# A nanobody against a LAGLIDADG endonuclease

## The starting interface

The starting design is a 119-residue nanobody that sits against a helical patch and an adjoining loop on its target, a LAGLIDADG endonuclease from Glomeraceae (possibly a single domain of it). Binding has not been measured, and every structure and outcome here is a computed prediction.

Target sequence: MKSPNPQLALSPIQREILVGGLLGDLAIYRAKATHNARLYVQQGAVHKEYLNHLYSVFQNLCSSEPKWSFSLNKRNNRTYETLRFNSRSLPCFNYYREVFYPDFFRST

Starting binder: QVQLVESGGGLVQAGGSLRLSCTASGRTSSILAMAWFRQAPGKEREFLATVSWSSGLTYYMDSVKGRFTISRDKGKNTVYLQMDSLKPEDTAVYYCTADPYEGGRFKYWGQGTQVTVSS

Predicted starting complex, target first:
């Protein structure tokens, strides 16, 4: 029988960076009110250093490395490159979801 | 549309207290959260605290935690900022904001109220 893992919590620096990002362009996602929230980060290629920095700050709360996505805008025939990562869904994000997105259930 | 009006600013000596009020009018039934920011001369706006409208759950930045208290009165459509143990560094224009149901964090802003803390 597996032992329960210790509860993961945000470090002081992770909390500071999370809140600063939530005041700007970071997002916290929760699929349902009964699920834990997770951090979602996406940036265009020109901001990849910022994305990699955020990943380095939060990587202990993630299960995978950042992934590249490539898309073609057919109107101007240009390729757009983005880099993204997700954290695990964890209780430590729930408070921040509720405070910064207080009506999560209302998604429409 | 939501209009926000701050009041309660003024001149106070260091160590003193002030209570700011911000009253919302218009489509106030759509408010999800309210917050306080401040801007000192020559500095960028600084987020201070927020309160969820329905739950009353609060968050404070470390710079004001323990000295400032945000609260709301849903019946009066008003958010408050109780500021204690004021320091000269707290001198700024203080703004309230509101997050509406239709979207947009910190979408509506008041005109601000001046707080001056003298040493």
């Amino acid at each position: 029988m597996k032992s329960p893992n210790p509860q993961l919590a945000l470090s002081p620096i992770q909390r500071e960076i999370l809140v600063g990002g939530l005041l700007g362009d970071l997002a916290i996602y929760r699929a349902k009110a009964t699920h834990n929230a997770r951090l979602y980060v996406q940036q265009g290629a020109v901001h990849k250093e910022y994305l990699n920095h955020l990943y380095s700050v939060f990587q202990n709360l993630c299960s995978s490395e950042p992934k590249w996505s490539f898309s073609l805008n057919k109107r101007n025939n240009r390729t757009y490159e983005t880099l993204r990562f997700n954290s695990r869904s964890l209780p430590c994000f729930n408070y921040y979801r509720e405070v910064f997105y207080p009506d999560f259930f209302r998604s429409t | 549309q939501v209009q926000l009006v701050e009041s309660g600013g003024g001149l106070v000596q260091a160590g003193g207290s002030l209570r700011l009020s911000c009253t919302a009018s218009g489509r106030t039934s759509s408010i999800l959260a309210m917050a306080w920011f401040r801007q000192a001369p020559g500095k960028e706006r600084e987020f201070l605290a927020t309160v969820s409208w329905s739950s009353g759950l609060t968050y404070y930045m470390d710079s004001v935690k323990g000295r400032f208290t945000i609260s709301r009165d849903k019946g009066k459509n008003t958010v408050y900022l109780q500021m204690d143990s004021l320091k000269p560094e707290d001198t700024a224009v203080y703004y309230c904001t509101a997050d509406p149901y239709e979207g947009g964090r910190f979408k509506y802003w008041g005109q601000g109220t001046q707080v001056t803390v003298s040493s």

Residues are numbered sequentially along each chain, without an antibody numbering scheme.

In the binder's CDR2 loop, Tyr59 rests against target Val19, Tyr95, Tyr96 and Phe100. Binder Leu57 lies on target Tyr95 and Glu98, and binder Thr58 makes a backbone hydrogen bond to that same Tyr95. Framework residue Phe47 covers target Leu23 and Phe100, while Leu32 in CDR1 meets target Pro102 and Asp103. From CDR3, Arg105 hydrogen-bonds to the backbone of target Leu22 and leans on target Phe100 and Tyr101, and Phe106 touches target Leu23.

Each mutant is built on the best design so far and compared with it. Mutations always refer to the binder.

## CDR2 and its neighbours

Q: Can you predict the outcome of S52D/L57M/Y59F on complex formation with the target?

A: Complex formation is predicted to be strongly disfavoured, so the starting design stays. The mutant has no reliable placement on the target. Binder Asp52 would bring a negative charge near target Glu98, while the other mutations alter two side chains lying on target Tyr95. Any of the three could be responsible.

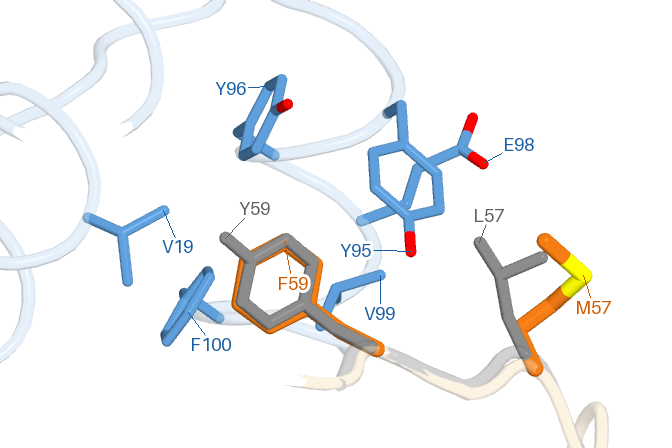
Y59F and L57M overlaid on the earlier pose near target Tyr95, Glu98 and Phe100, with old side chains gray, new ones orange and target residues blue. Throughout, dashed lines are the polar contacts of just the one model drawn; the text goes by what most predictions agree on, which may be fewer bonds.

Q: Can you tell me whether A33P/T50I/Y101F improves or worsens binding to the target?

A: It improves predicted binding, and all three mutations are carried forward. Binder Ala33 only grazes target Pro102, whereas Pro33 sits against target Tyr101 and Pro102. Binder Thr50 just reaches target Val99, whereas the nonpolar Ile50 covers Val99 and Phe100. Binder Phe101 finds target Pro102, where the tyrosine has no consistent contact, and binder Ser54 gains a hydrogen bond to target Asp103. Closer nonpolar packing probably helps, though no single mutation can take the credit.

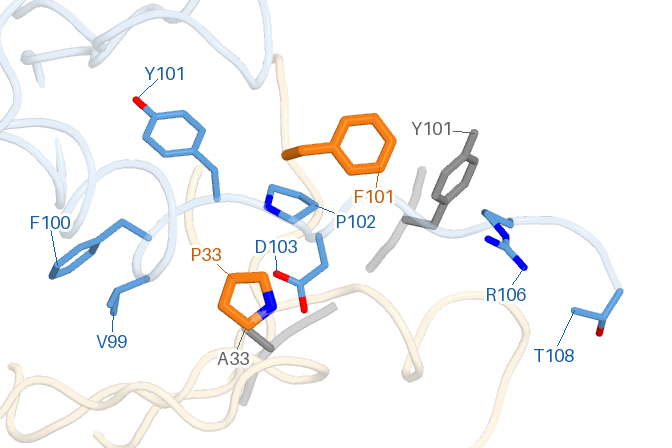
A33P and Y101F beside target Phe100, Tyr101 and Pro102.

Q: Will the target be bound less tightly after P33R/I50F/Y59T?

A: Yes, far less tightly in the prediction, and the mutant is dropped. No dependable pose emerges. Binder Pro33 and Ile50 give way to bulkier residues, and threonine removes the ring that spans target Arg15, Val19, Tyr95, Tyr96 and Phe100. Crowding and lost packing are both plausible.

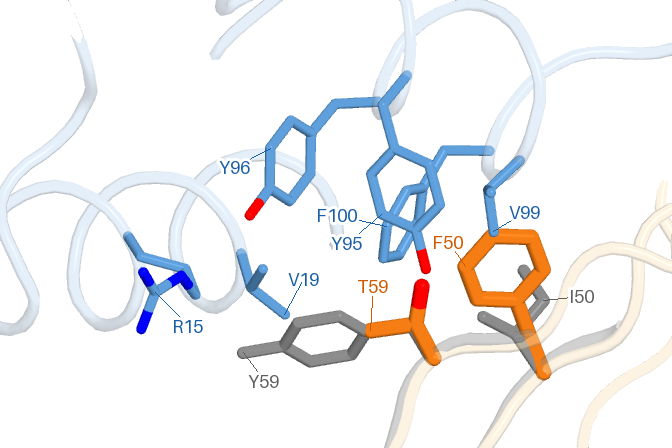
Y59T and I50F overlaid on the earlier pose near target Val19, Val99 and Phe100.

Q: What consequence does I50F alone have for binding?

A: Predicted binding becomes much weaker, so Ile50 stays. The isoleucine fits against target Val99 and Phe100, but with phenylalanine the binder cannot be placed with confidence. The rigid ring is probably too large for this space.

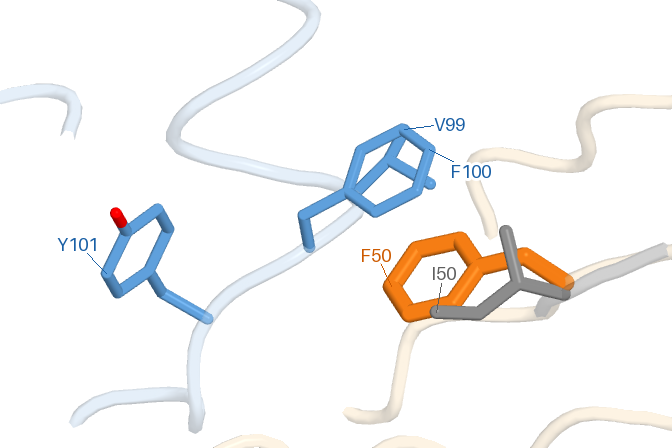
I50F overlaid on the earlier pose near target Val99, Phe100 and Tyr101.

Q: What outcome do you predict for complex formation after S52A/L57P/F101L?

A: It is predicted to be strongly disfavoured, and none of the mutations is kept. The bound arrangement is uncertain. Proline could distort CDR2 where binder Leu57 meets target Tyr95 and Glu98, but the binder also loses the Ser52 hydroxyl and the ring against target Pro102.

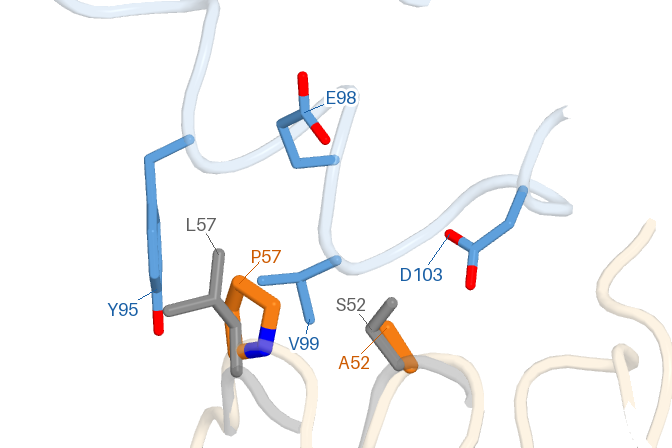
L57P and S52A overlaid on the earlier pose near target Tyr95, Glu98 and Asp103.

Q: Does S52V improve or worsen binding to the target?

A: It greatly worsens predicted binding, so Ser52 stays. The serine only brushes target Glu98, Val99 and Asp103, yet valine leaves no trustworthy pose. Such light contacts do not explain the loss, although a branched, nonpolar side chain may fit poorly here.

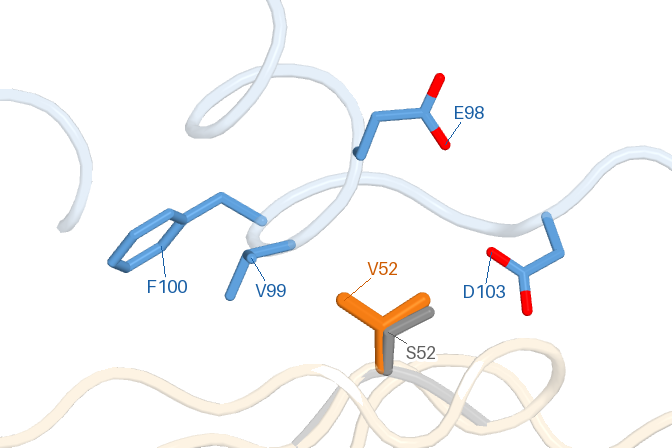
S52V overlaid on the earlier pose near target Glu98, Val99 and Asp103.

## Around target Glu98 and Pro102

Q: Will the target be bound less tightly after S55K?

A: No, it is predicted to be bound more tightly, and Lys55 joins the best design so far. Binder Ser55 has no lasting contact with the target, while lysine forms a salt bridge with target Glu98. Its length and positive charge probably let it reach a partner that serine cannot.

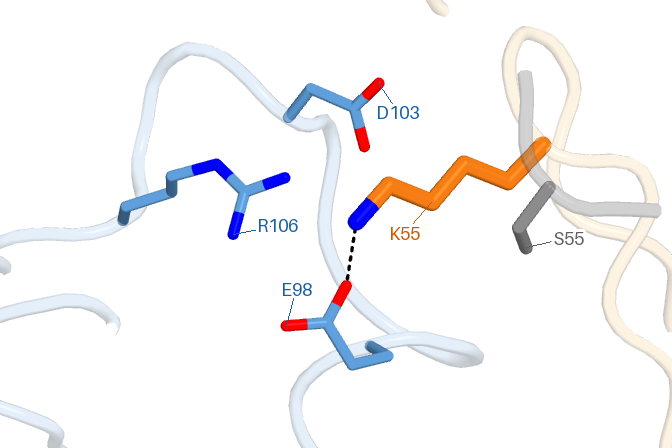
S55K beside target Glu98, Asp103 and Arg106.

Q: What consequence does L32G have for binding?

A: Predicted binding becomes stronger, and Gly32 is carried forward. By this stage binder Leu32 no longer holds a steady contact, and glycine merely skims target Pro102. Binder Arg105 gains packing against target Leu23, while binder Ile31 loses its contact with target Phe104. Removing the side chain may let the loops settle differently, but the contacts give no clear explanation.

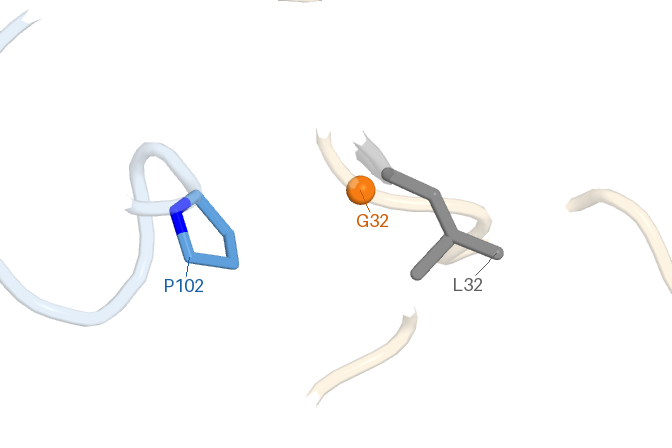
L32G beside target Pro102.

Q: Can you predict the outcome of L57Y on complex formation?

A: Complex formation is predicted to be disfavoured, so Leu57 stays. Tyrosine lies on target Tyr95 and Glu98 just as leucine does, but binder Phe101 loses contact with target Tyr101 and Pro102. The larger ring may nudge the binder enough to loosen CDR3.

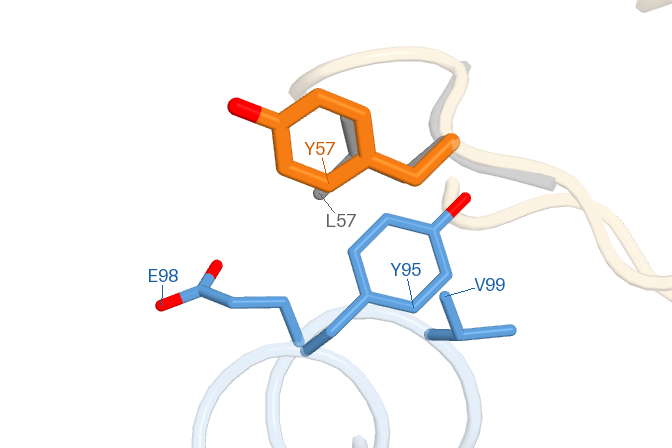
L57Y beside target Tyr95, Glu98 and Val99.

Q: Can you tell me whether S54H/L57S/Y59S improves or worsens binding?

A: It sharply worsens predicted binding, and the mutant is set aside. No convincing pose is found. The binder gives up the serine that bonds to target Asp103, along with two large side chains covering the target's helices. Small, polar replacements probably leave that surface poorly covered.

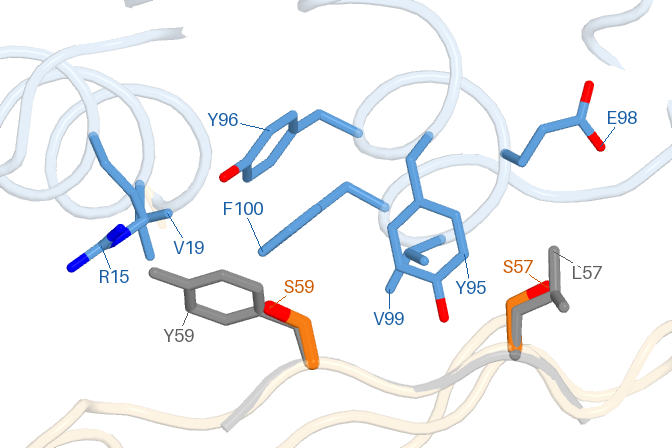
Y59S and L57S overlaid on the earlier pose near target Val19, Tyr95 and Phe100.

## The CDR3 side

Q: Will the target be bound less tightly after R105P?

A: Yes, it is expected to be bound much less tightly, so Arg105 stays. The arginine hydrogen-bonds to the backbone of target Leu22 and Phe100 and lies against target Leu23. Proline keeps no stable contact. It lacks both the reach and the hydrogen-bond donors, which likely explains the loss.

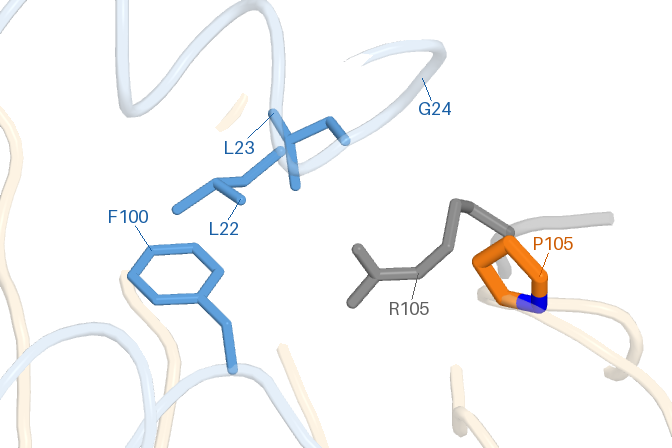
R105P beside target Leu22, Leu23 and Phe100.

Q: What consequence does F101L have for binding?

A: Predicted binding becomes much weaker, and binder Phe101 is retained. Its ring rests on target Tyr101 and Pro102, whereas leucine holds neither. Binder Arg105 also loses its hydrogen bonds and packing, and a new bond between the backbones of binder Gly104 and target Leu23 does not compensate. The ring may help position CDR3 as a whole.

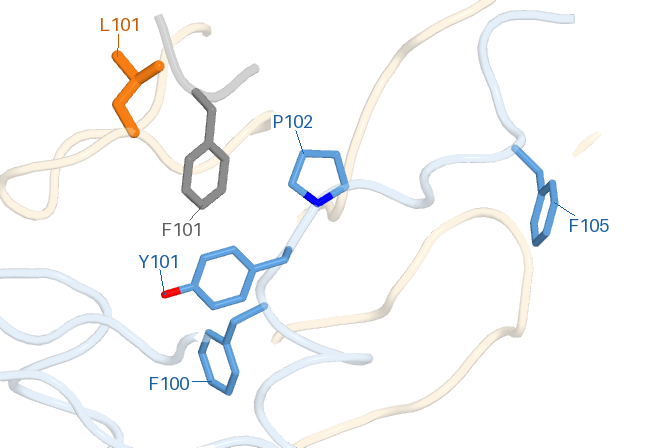
F101L beside target Tyr101, Pro102 and Phe105.

Q: What outcome do you predict for complex formation after G32R/S52M/F101L?

A: It is predicted to be strongly disfavoured, leaving the best design so far unchanged. The mutant has no well-defined pose. F101L is already damaging alone, so this says little about the longer side chains at binder position 32, near target Pro102, or binder position 52, where serine now sits against target Val99.

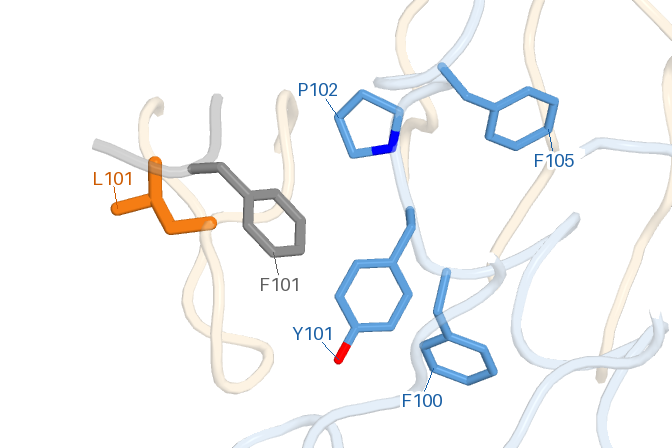
F101L, from the triple mutant, beside target Tyr101 and Pro102.

## Around target Val99 and Phe100

Q: Does I50W improve or worsen binding to the target?

A: It worsens predicted binding by a wide margin, so Ile50 stays. With tryptophan replacing the isoleucine against target Val99 and Phe100, no reliable complex emerges. Together with I50F, this suggests that the space cannot take an aromatic ring.

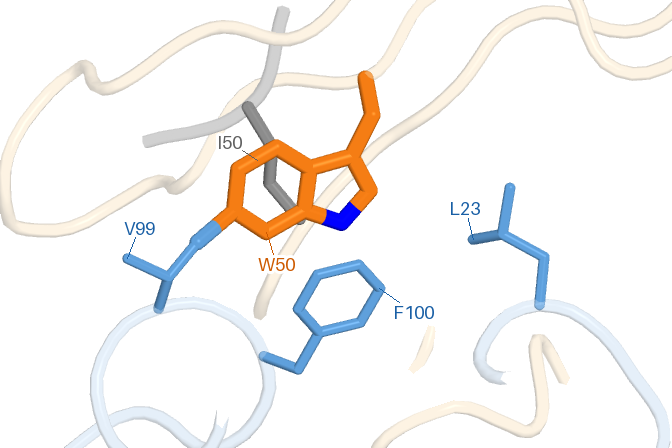
I50W overlaid on the earlier pose near target Leu23, Val99 and Phe100.

Q: Will the target be bound less tightly after P33G?

A: Yes, far less tightly as modelled, and Pro33 is retained. The proline nestles against target Phe100, Tyr101 and Pro102, while glycine only grazes Pro102. The binder shifts, and its Ser52, Ser54 and Phe101 lose contact with target Val99, Asp103 and Tyr101, respectively. Proline probably supplies both packing surface and a stiffness that keeps neighbouring contacts aligned.

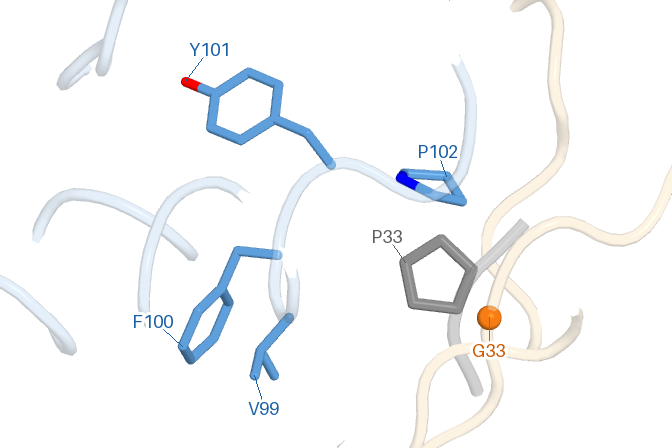
P33G beside target Phe100, Tyr101 and Pro102.

Q: What consequence does Y59H have for binding?

A: Predicted binding becomes weaker, so Tyr59 stays. The tyrosine spans target Arg15, Val19, Tyr96 and Phe100. Histidine keeps target Val19 and both touches and hydrogen-bonds to target Tyr95, which binder Leu57 no longer contacts. The new bond apparently cannot replace the coverage of the larger ring.

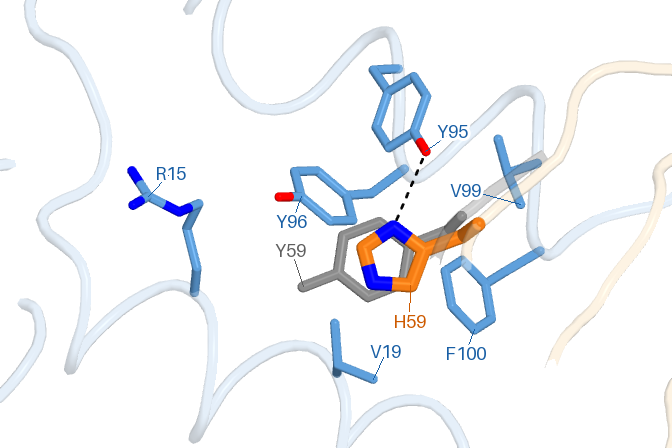
Y59H beside target Val19, Tyr95, Tyr96 and Phe100.

Q: Can you predict the outcome of G32R/I50D/F101E on complex formation?

A: Complex formation is predicted to be strongly disfavoured, and the mutant is discarded. Its position on the target is unresolved. Acidic groups replace the binder's nonpolar contacts with the target stretch from Val99 to Pro102. Burying unpaired charges is generally costly, though binder Arg32 may also contribute.

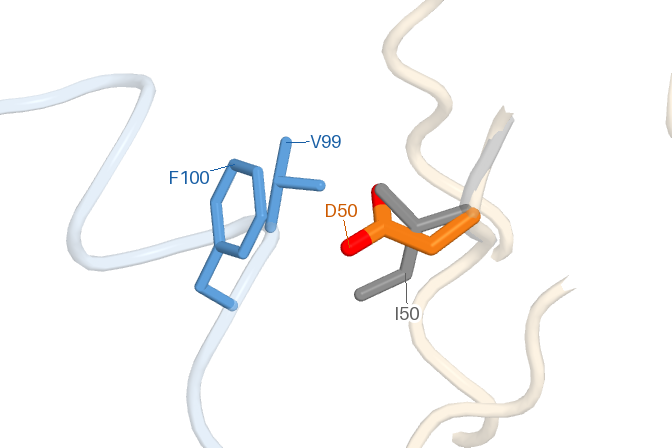
I50D overlaid on the earlier pose near target Val99 and Phe100.

Q: Can you tell me whether I50T/S52G/Y59H improves or worsens binding?

A: It greatly worsens predicted binding, and nothing is carried forward. No credible pose results. Y59H alone costs less, so trimming binder Ile50 and Ser52, which both rest on target Val99, probably adds to the damage. Their separate shares are unknown.

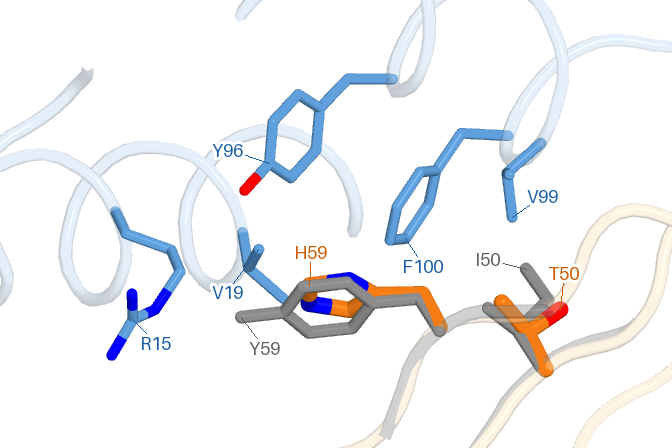
Y59H and I50T overlaid on the earlier pose near target Val19, Val99 and Phe100.

## The whole interface

The best design overall carries L32G/A33P/T50I/S55K/Y101F. It is predicted to bind far better than the starting design, with moderate confidence in the modelled interface.

Final binder: QVQLVESGGGLVQAGGSLRLSCTASGRTSSIGPMAWFRQAPGKEREFLAIVSWSKGLTYYMDSVKGRFTISRDKGKNTVYLQMDSLKPEDTAVYYCTADPFEGGRFKYWGQGTQVTVSS

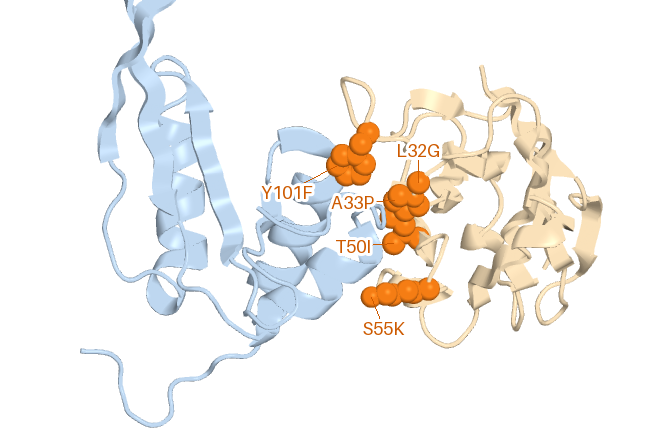
The final complex, with the target pale blue, the binder pale orange and side chains that differ from the start as orange spheres.

The predictions favour a binder that closely covers target Val19, Leu23 and the stretch from Tyr95 to Pro102. On the binder, that means a rigid proline at 33, aliphatic side chains at 50 and 57, and aromatic rings at 59 and 101. Binder Phe47, Thr58 and Phe106 also make contact, but no mutant tests them.

Around this nonpolar centre, the favoured polar contacts run from binder Lys55 to target Glu98, from binder Ser54 to target Asp103, and from binder Arg105 to the target backbone. Small residues suit two further binder positions, glycine at 32 and serine at 52.

The predictions argue against aromatic bulk at binder positions 50 and 57, valine at 52, glycine at 33, histidine at 59, leucine at 101 and proline at 105. Charges in the nonpolar centre also look unfavourable, although that evidence comes only from combined mutations.